# Reviewing a minibinder against a LytTR family transcriptional regulator

A site built largely from strands and loops poses a mixed chemical problem. Nonpolar side chains lie among polar groups, and a binder must cover the former while making up for any water it strips from the latter. Here such a site, on a LytTR family transcriptional regulator from Bacillota, was the target of a helical minibinder of 86 residues.

The target sequence, possibly a single domain of the protein: MKSINDRIISYRTRKGRRMRVTEKLVNSPEEEGVTLEYIRLTKDFEEIKEYVRHKGETLSGYKQTKEKVSVRIEDVLYFETVDGCVFVYTVDCVYEIKGRLYQVEEKVSRRNICRASKTMLVNVDHIISVRTALNGRLYARMENDEEILIT

The starting binder: DRIGKELLKAFINSLSLEYISEEELEERYDIIKNNFDYFEDIEFGEEELEMKQEILENLKKVVETKEMSEETRKLFEEFIERLESQ

Predicted complex (target, then binder):
Amino acid sequence: MKSINDRIISYRTRKGRRMRVTEKLVNSPEEEGVTLEYIRLTKDFEEIKEYVRHKGETLSGYKQTKEKVSVRIEDVLYFETVDGCVFVYTVDCVYEIKGRLYQVEEKVSRRNICRASKTMLVNVDHIISVRTALNGRLYARMENDEEILIT
Amino acid sequence: DRIGKELLKAFINSLSLEYISEEELEERYDIIKNNFDYFEDIEFGEEELEMKQEILENLKKVVETKEMSEETRKLFEEFIERLESQ
């Protein structure tokens, strides 16, 4: 018997196998999750597992109070170095990250995050528009409405 | 400009993602279309050939596998031709 919060969808993979997908609406971020069900970890399931792991990757960030917080890399809009400290910006918050910008750049190298200047890394996945400036440089407008100059 | 080339690479890569939503896909199409003059003029040197080839590969993949309007398709095909002629 299916619960009223579940939806089951069947897909055919590239090899013609059916894959059951269920959905459940939850009430808090802590309840969000993905469960993989398989007899054997096939290539198709390996790809799904890696995608989910990739989506869930975090960095350690610090609030002004020095409280350590896990920051999902998927939620990052941009990183900025100010006075030798690296800050990470999300839609709602700003956190400090230990280390140097090049170390962050290496950690996120598999993502659509690129260096926008000497002091900034920008997550392309969170750009909402781009415009050109007079001298041919680009401005990227981020989801928090900030504009980042690409130099 | 290296940073502009990295931005182009990142935009095209984001279009090629298997799980991109239709809404996000259209946003990225609009960014490319609205800034085509800038992206069209990017030139790749010999030391950047690997980057150019990666961009070309992903552009062709997008044209072959993603839904797009005929207008968008013609623009992307023009872009591919431009890059190949360098």

Each edit was made on the template, meaning the best design up to that point. All structures and effects came from computation, and none from experiment.

## Helices 2 and 4 of the binder

Y38L replaced Tyr38 in the binder's helix 2. The tyrosine had no assignable partners, because the starting design could not be placed reliably on the target. The edit was evaluated for its effect on binding, and the prediction was unfavorable. Leucine kept some nonpolar character without the ring or hydroxyl, but the binder's placement remained uncertain, so no contact explained the decline.

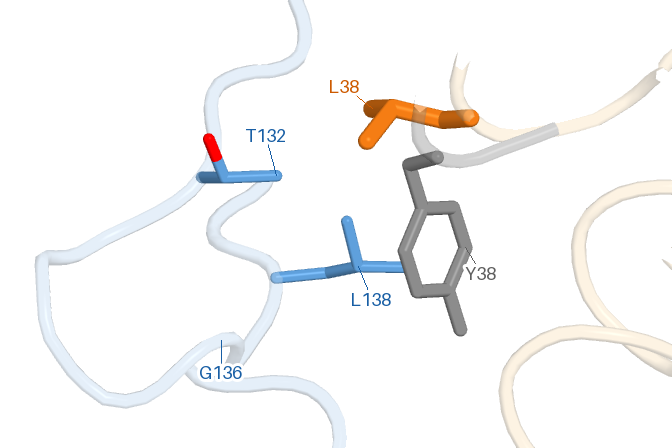
Y38L is shown with the old side chain in gray, the new one in orange, and target residues Thr132, Gly136 and Leu138 in blue. Each close-up shows one of several predicted models, with close polar atoms joined by dashes; the discussion ignores those that don't recur across predictions.

T72D put a negative charge in helix 4 in place of Thr72, which likewise had no defined partners. The variant showed poorer predicted binding and found no dependable position on the target. Aspartate generally suits the middle of a helix poorly, so the cost may have fallen on the binder's own fold.

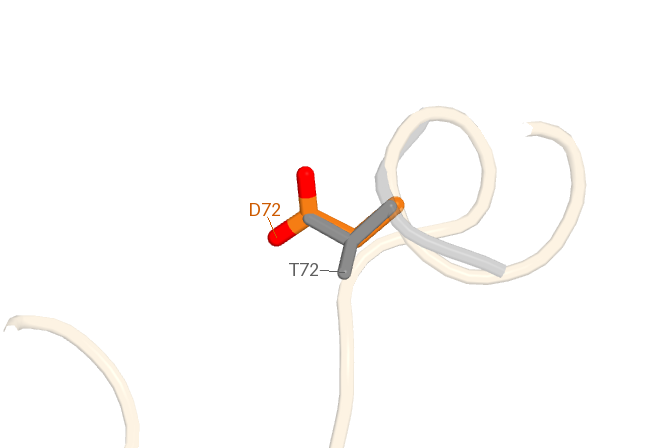
T72D is shown with the earlier binder superimposed on the variant and no target residue near enough to draw.

I31V shortened Ile31, a helix 2 residue of unknown contacts, by one carbon. Modelled binding got worse. Valine retained the branched shape while offering less surface to bury, but with the docking still unresolved, the loss could not be traced to the interface.

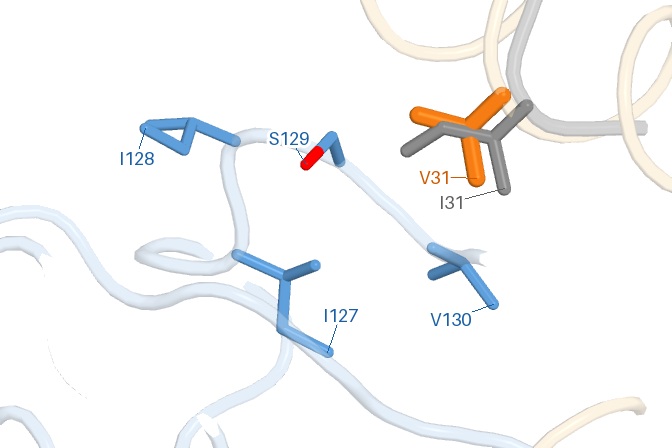
I31V is shown with target residues Ile127, Ile128, Ser129 and Val130.

N35H exchanged the amide of Asn35, also in helix 2 and without established partners, for an imidazole ring. Set against the template, the variant's predicted affinity came out behind. Histidine is larger and presents its hydrogen-bonding atoms differently, though there was no trustworthy complex to show whether that mattered.

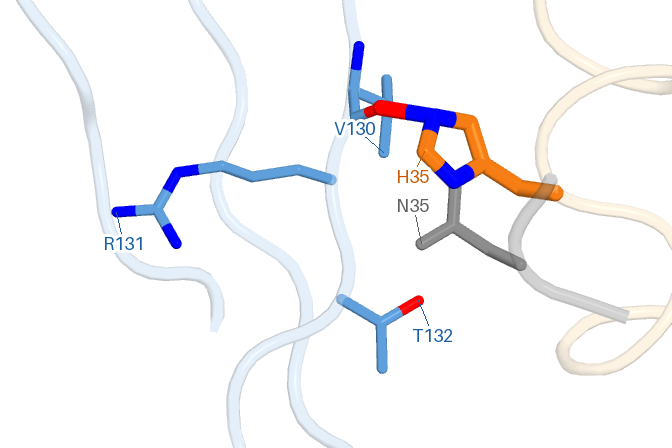
N35H is shown with target residues Val130, Arg131 and Thr132.

R28D reversed the charge of Arg28 in helix 2, whose contacts were equally uncertain, and greatly shortened its reach. The computed verdict on binding was unfavorable. The binder again lacked a settled orientation, and the effects of charge and length could not be separated.

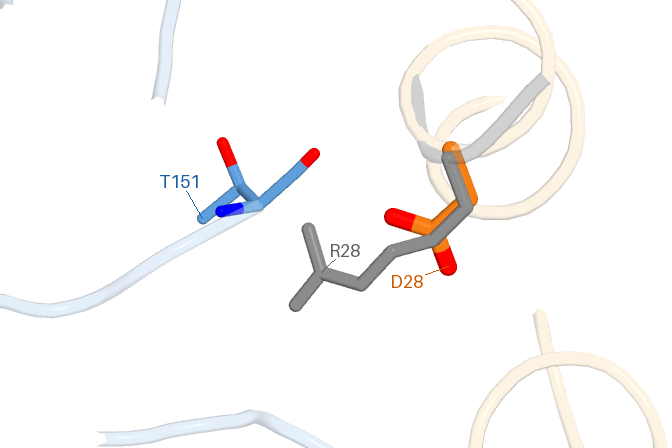
R28D is shown with target Thr151, the earlier binder being superimposed on the variant.

Y38S replaced the binder's Tyr38, still without known partners, with a small polar residue. This variant showed weaker binding in the model and no reliable placement. Since leucine and serine both fell short, the aromatic ring may have supplied something that neither aliphatic bulk nor a hydroxyl could. The starting design remained the template.

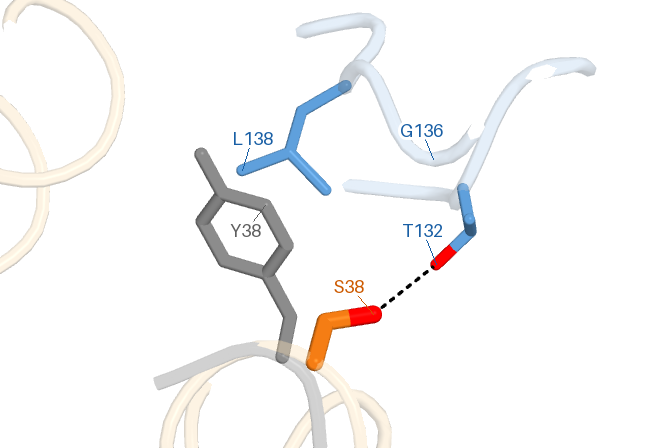
Y38S is shown with target residues Thr132, Gly136 and Leu138.

## The start of helix 1

I3N substituted a polar amide for the binder's nonpolar Ile3, to which no contacts could be assigned. With this edit, predicted binding got far better, and the binder took up a well-defined position. Asn3 lay against target Arg115, Ala116 and Thr151 and hydrogen-bonded to the backbone of Ala116 and Thr151.

An amide can both donate and accept hydrogen bonds, whereas an isoleucine side chain can do neither. Because such bonds are directional, they probably helped fix the helix in one orientation. The I3N design became the template.

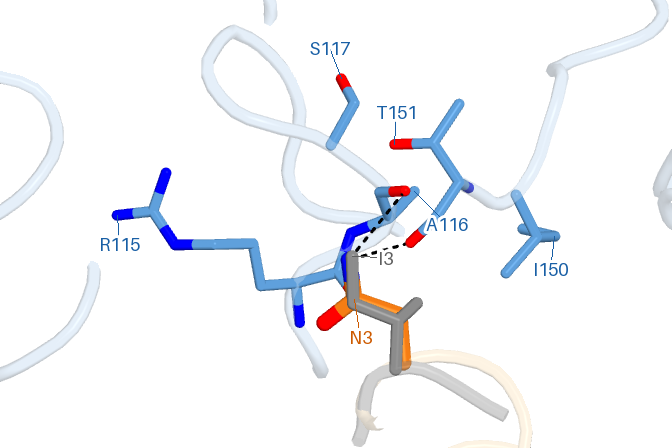
I3N is shown with target residues Arg115, Ala116, Ser117, Ile150 and Thr151.

## Around target Val124

R28Y placed an aromatic ring at the binder's Arg28, which in this template hydrogen-bonded to the backbone of the target loop at Val124, Asp125 and Ile127. The variant's expected affinity came out behind the template's.

Tyr28 bonded only to target Asp125. Binder Leu7 lost its packing against target Val124, as did binder Ile31 against target Ser129. A new hydrogen bond from binder Ser14 to target Asn112 did not compensate, nor did separating the like charges of binder Glu24 and target Asp125. Arginine's flexible chain and multiple donors probably suited the loop's backbone carbonyls in a way that neither tyrosine nor the earlier aspartate could.

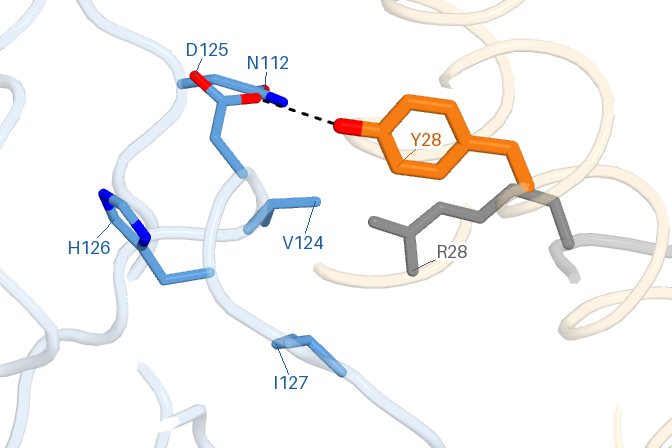
R28Y is shown with target residues Asn112, Val124, Asp125, His126 and Ile127.

A10G removed the methyl group of Ala10 in helix 1, which had rested on target Val124. The edit was assessed for its effect on binding, and the prediction was favorable.

The backbone of Gly10 hydrogen-bonded to target Asn112. Along the same helix, Glu6 gained packing against target Cys114, and Ser14 bonded to target Asn112 and Asp125, although Leu7 lost contact with target Val124. Glycine usually costs a helix some stability, but here it may have allowed a closer approach that more than repaid the cost. A10G was carried forward with I3N.

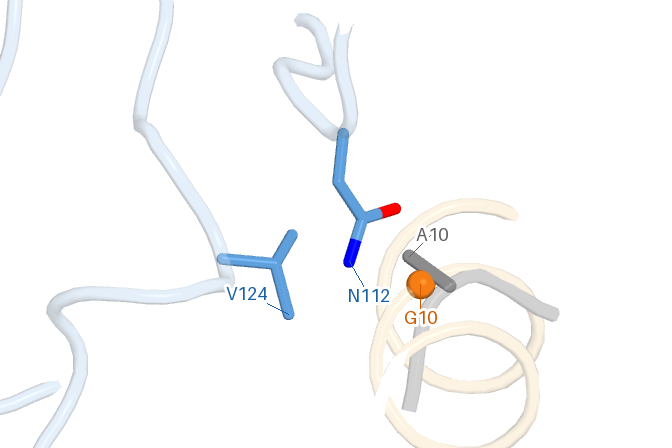
A10G is shown with target residues Asn112 and Val124.

## Positions along helices 4 and 2

E78K turned a negative charge positive at Glu78 in helix 4, which had no persistent contact with the target. The variant showed essentially unchanged binding in the prediction. Lys78 found no partner either, suggesting that charge here mattered little, and the template stayed as it was.

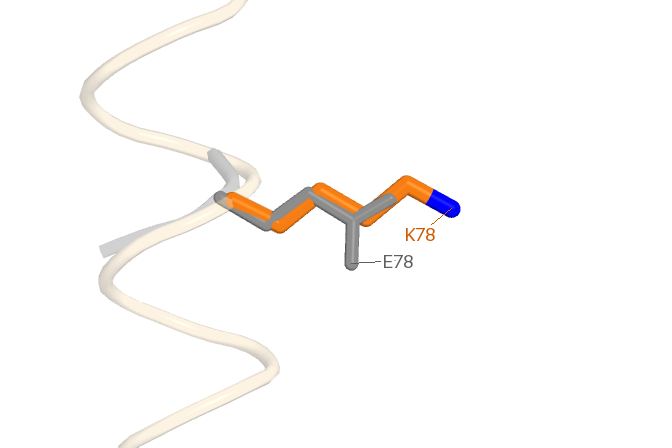
E78K is shown with no target residue close enough to draw.

K33R changed the positively charged group of Lys33, a helix 2 residue that did not consistently touch the target. Modelled binding stayed about where it was. Arg33 also made no lasting contact, so its extra donors apparently had nothing to engage, and the edit was not kept.

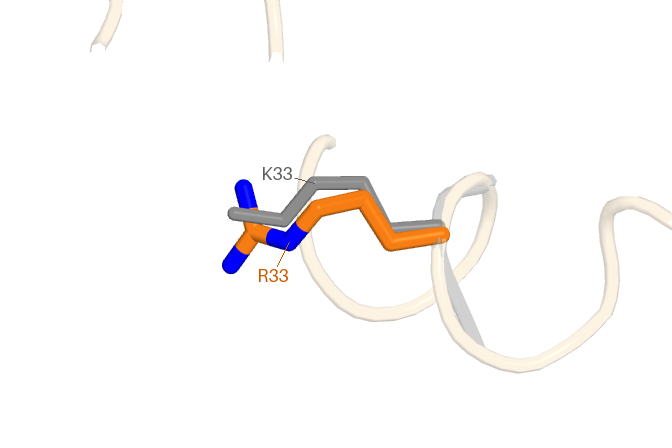
K33R is shown without target residues, none being within drawing range.

L75I moved the side-chain branch closer to the backbone at Leu75 in helix 4, another residue without a regular target partner. Computed affinity came out roughly even with the template's. Ile75 remained out of contact, and the fold presumably accommodated either isomer. Leucine was retained.

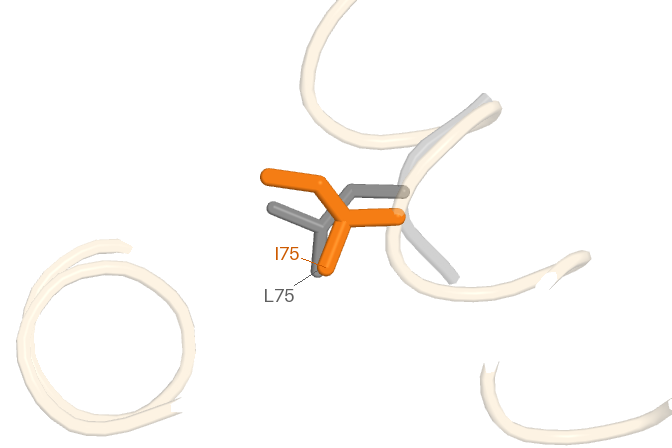
L75I is shown with no target residue near enough to appear.

## Helix 1 and the adjoining loop

G10V introduced a branched side chain at the binder's Gly10, whose backbone bonded to target Asn112. The predicted effect on binding was strongly unfavorable.

Val10 packed against target Asn112, Cys114 and Val124, and binder Leu7 reached target Cys114, but the backbone hydrogen bond disappeared. Binder Phe11 also lost target Ile127 and Val130, and binder Glu27 lost target Ile128. Valine probably acted as a wedge, gaining local contact while unseating the wider interface. That reading also fitted glycine's advantage over alanine.

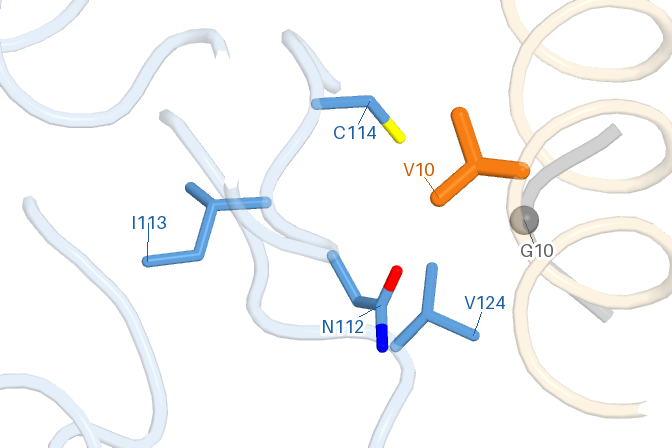
G10V is shown with target residues Asn112, Ile113, Cys114 and Val124.

Y19F took the hydroxyl from Tyr19, a binder loop residue that leaned on target Tyr51. The variant showed about the same predicted binding. Phe19 had no sustained contact with the target, which suggested that the pairing of tyrosines contributed little. The template kept Tyr19.

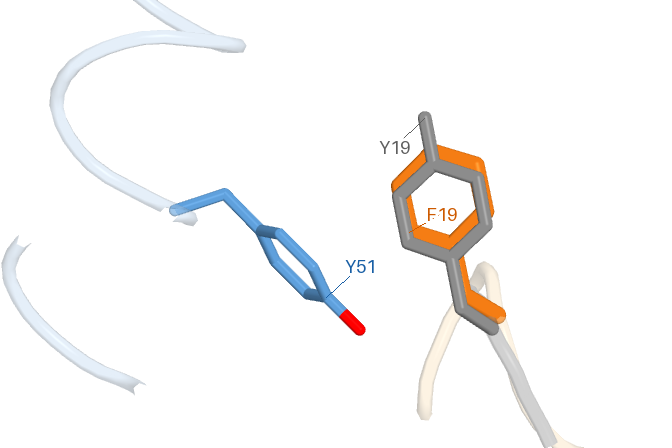
Y19F is shown with target Tyr51.

F11L put a smaller aliphatic residue in place of Phe11 in helix 1, whose ring covered target Val124, Ile127 and Val130. Here, expected binding stayed close to where it was.

Leu11 reached only Val124, and binder Ser14 lost its hydrogen bonds to target Asn112 and Asp125. Meanwhile, binder Leu7 gained packing against target Val124, and binder Arg28 against target Asp125. These gains may have offset the losses, and the result implied that lost Phe11 contacts alone did not explain G10V. The edit was not adopted.

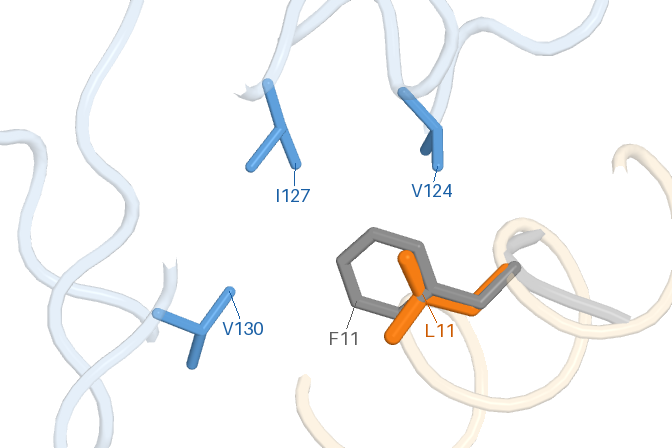
F11L is shown with target residues Val124, Ile127 and Val130.

G4S added a small polar side chain at Gly4 in helix 1, which only grazed target Ile150. Against the template, predicted affinity came out about level. Ser4 brushed target Leu138 and Ile150, while binder Asn3 lost its packing against target Thr151. There appeared to be room for serine but little for it to gain, and glycine stayed.

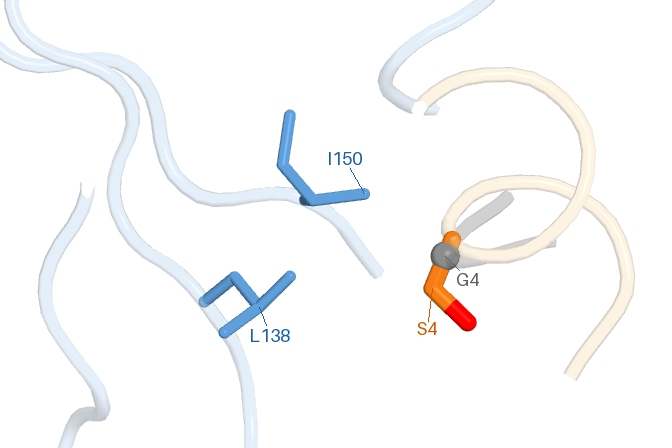
G4S is shown with target residues Leu138 and Ile150.

## The interface as a whole

The best design combined I3N and A10G. It had a confidently modelled interface and was predicted to bind far better than the starting binder.

Its sequence: DRNGKELLKGFINSLSLEYISEEELEERYDIIKNNFDYFEDIEFGEEELEMKQEILENLKKVVETKEMSEETRKLFEEFIERLESQ

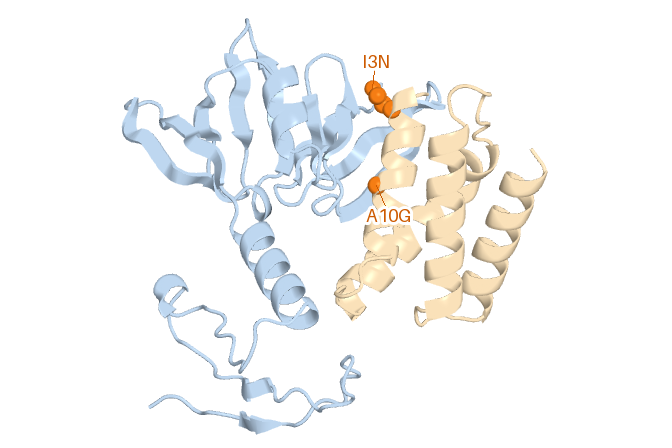
The final complex is shown with the target in pale blue, the binder in pale orange, and the I3N and A10G changes as orange spheres.

The predictions favored a binder that supplied hydrogen bonds to the target's backbone. That meant an amide at binder position 3 for target Ala116 and Thr151, and arginine at position 28 for the target loop at Val124, Asp125 and Ile127. At position 10 they favored glycine, which seemed to let helix 1 settle close to target Asn112.

Nonpolar packing accompanied these bonds. Binder Phe11 covered target Val124, Ile127 and Val130, though leucine served about as well. On helix 2, Glu27 rested on target Ile128, Ile31 on target Ser129 and Val130, and Tyr38 and Phe39 on target Leu138, while Asn35 bonded to target Thr132 and the Val130 backbone. The predictions supported keeping isoleucine at 31, asparagine at 35 and tyrosine at 38, with the caveat that alternatives were tried only before the binder had a defined position.

The edits at binder positions 4, 19, 33, 75 and 78 made little computed difference. The predictions argued against aspartate at 72, tyrosine or aspartate at 28, and especially isoleucine at 3 or the branched bulk of valine at 10.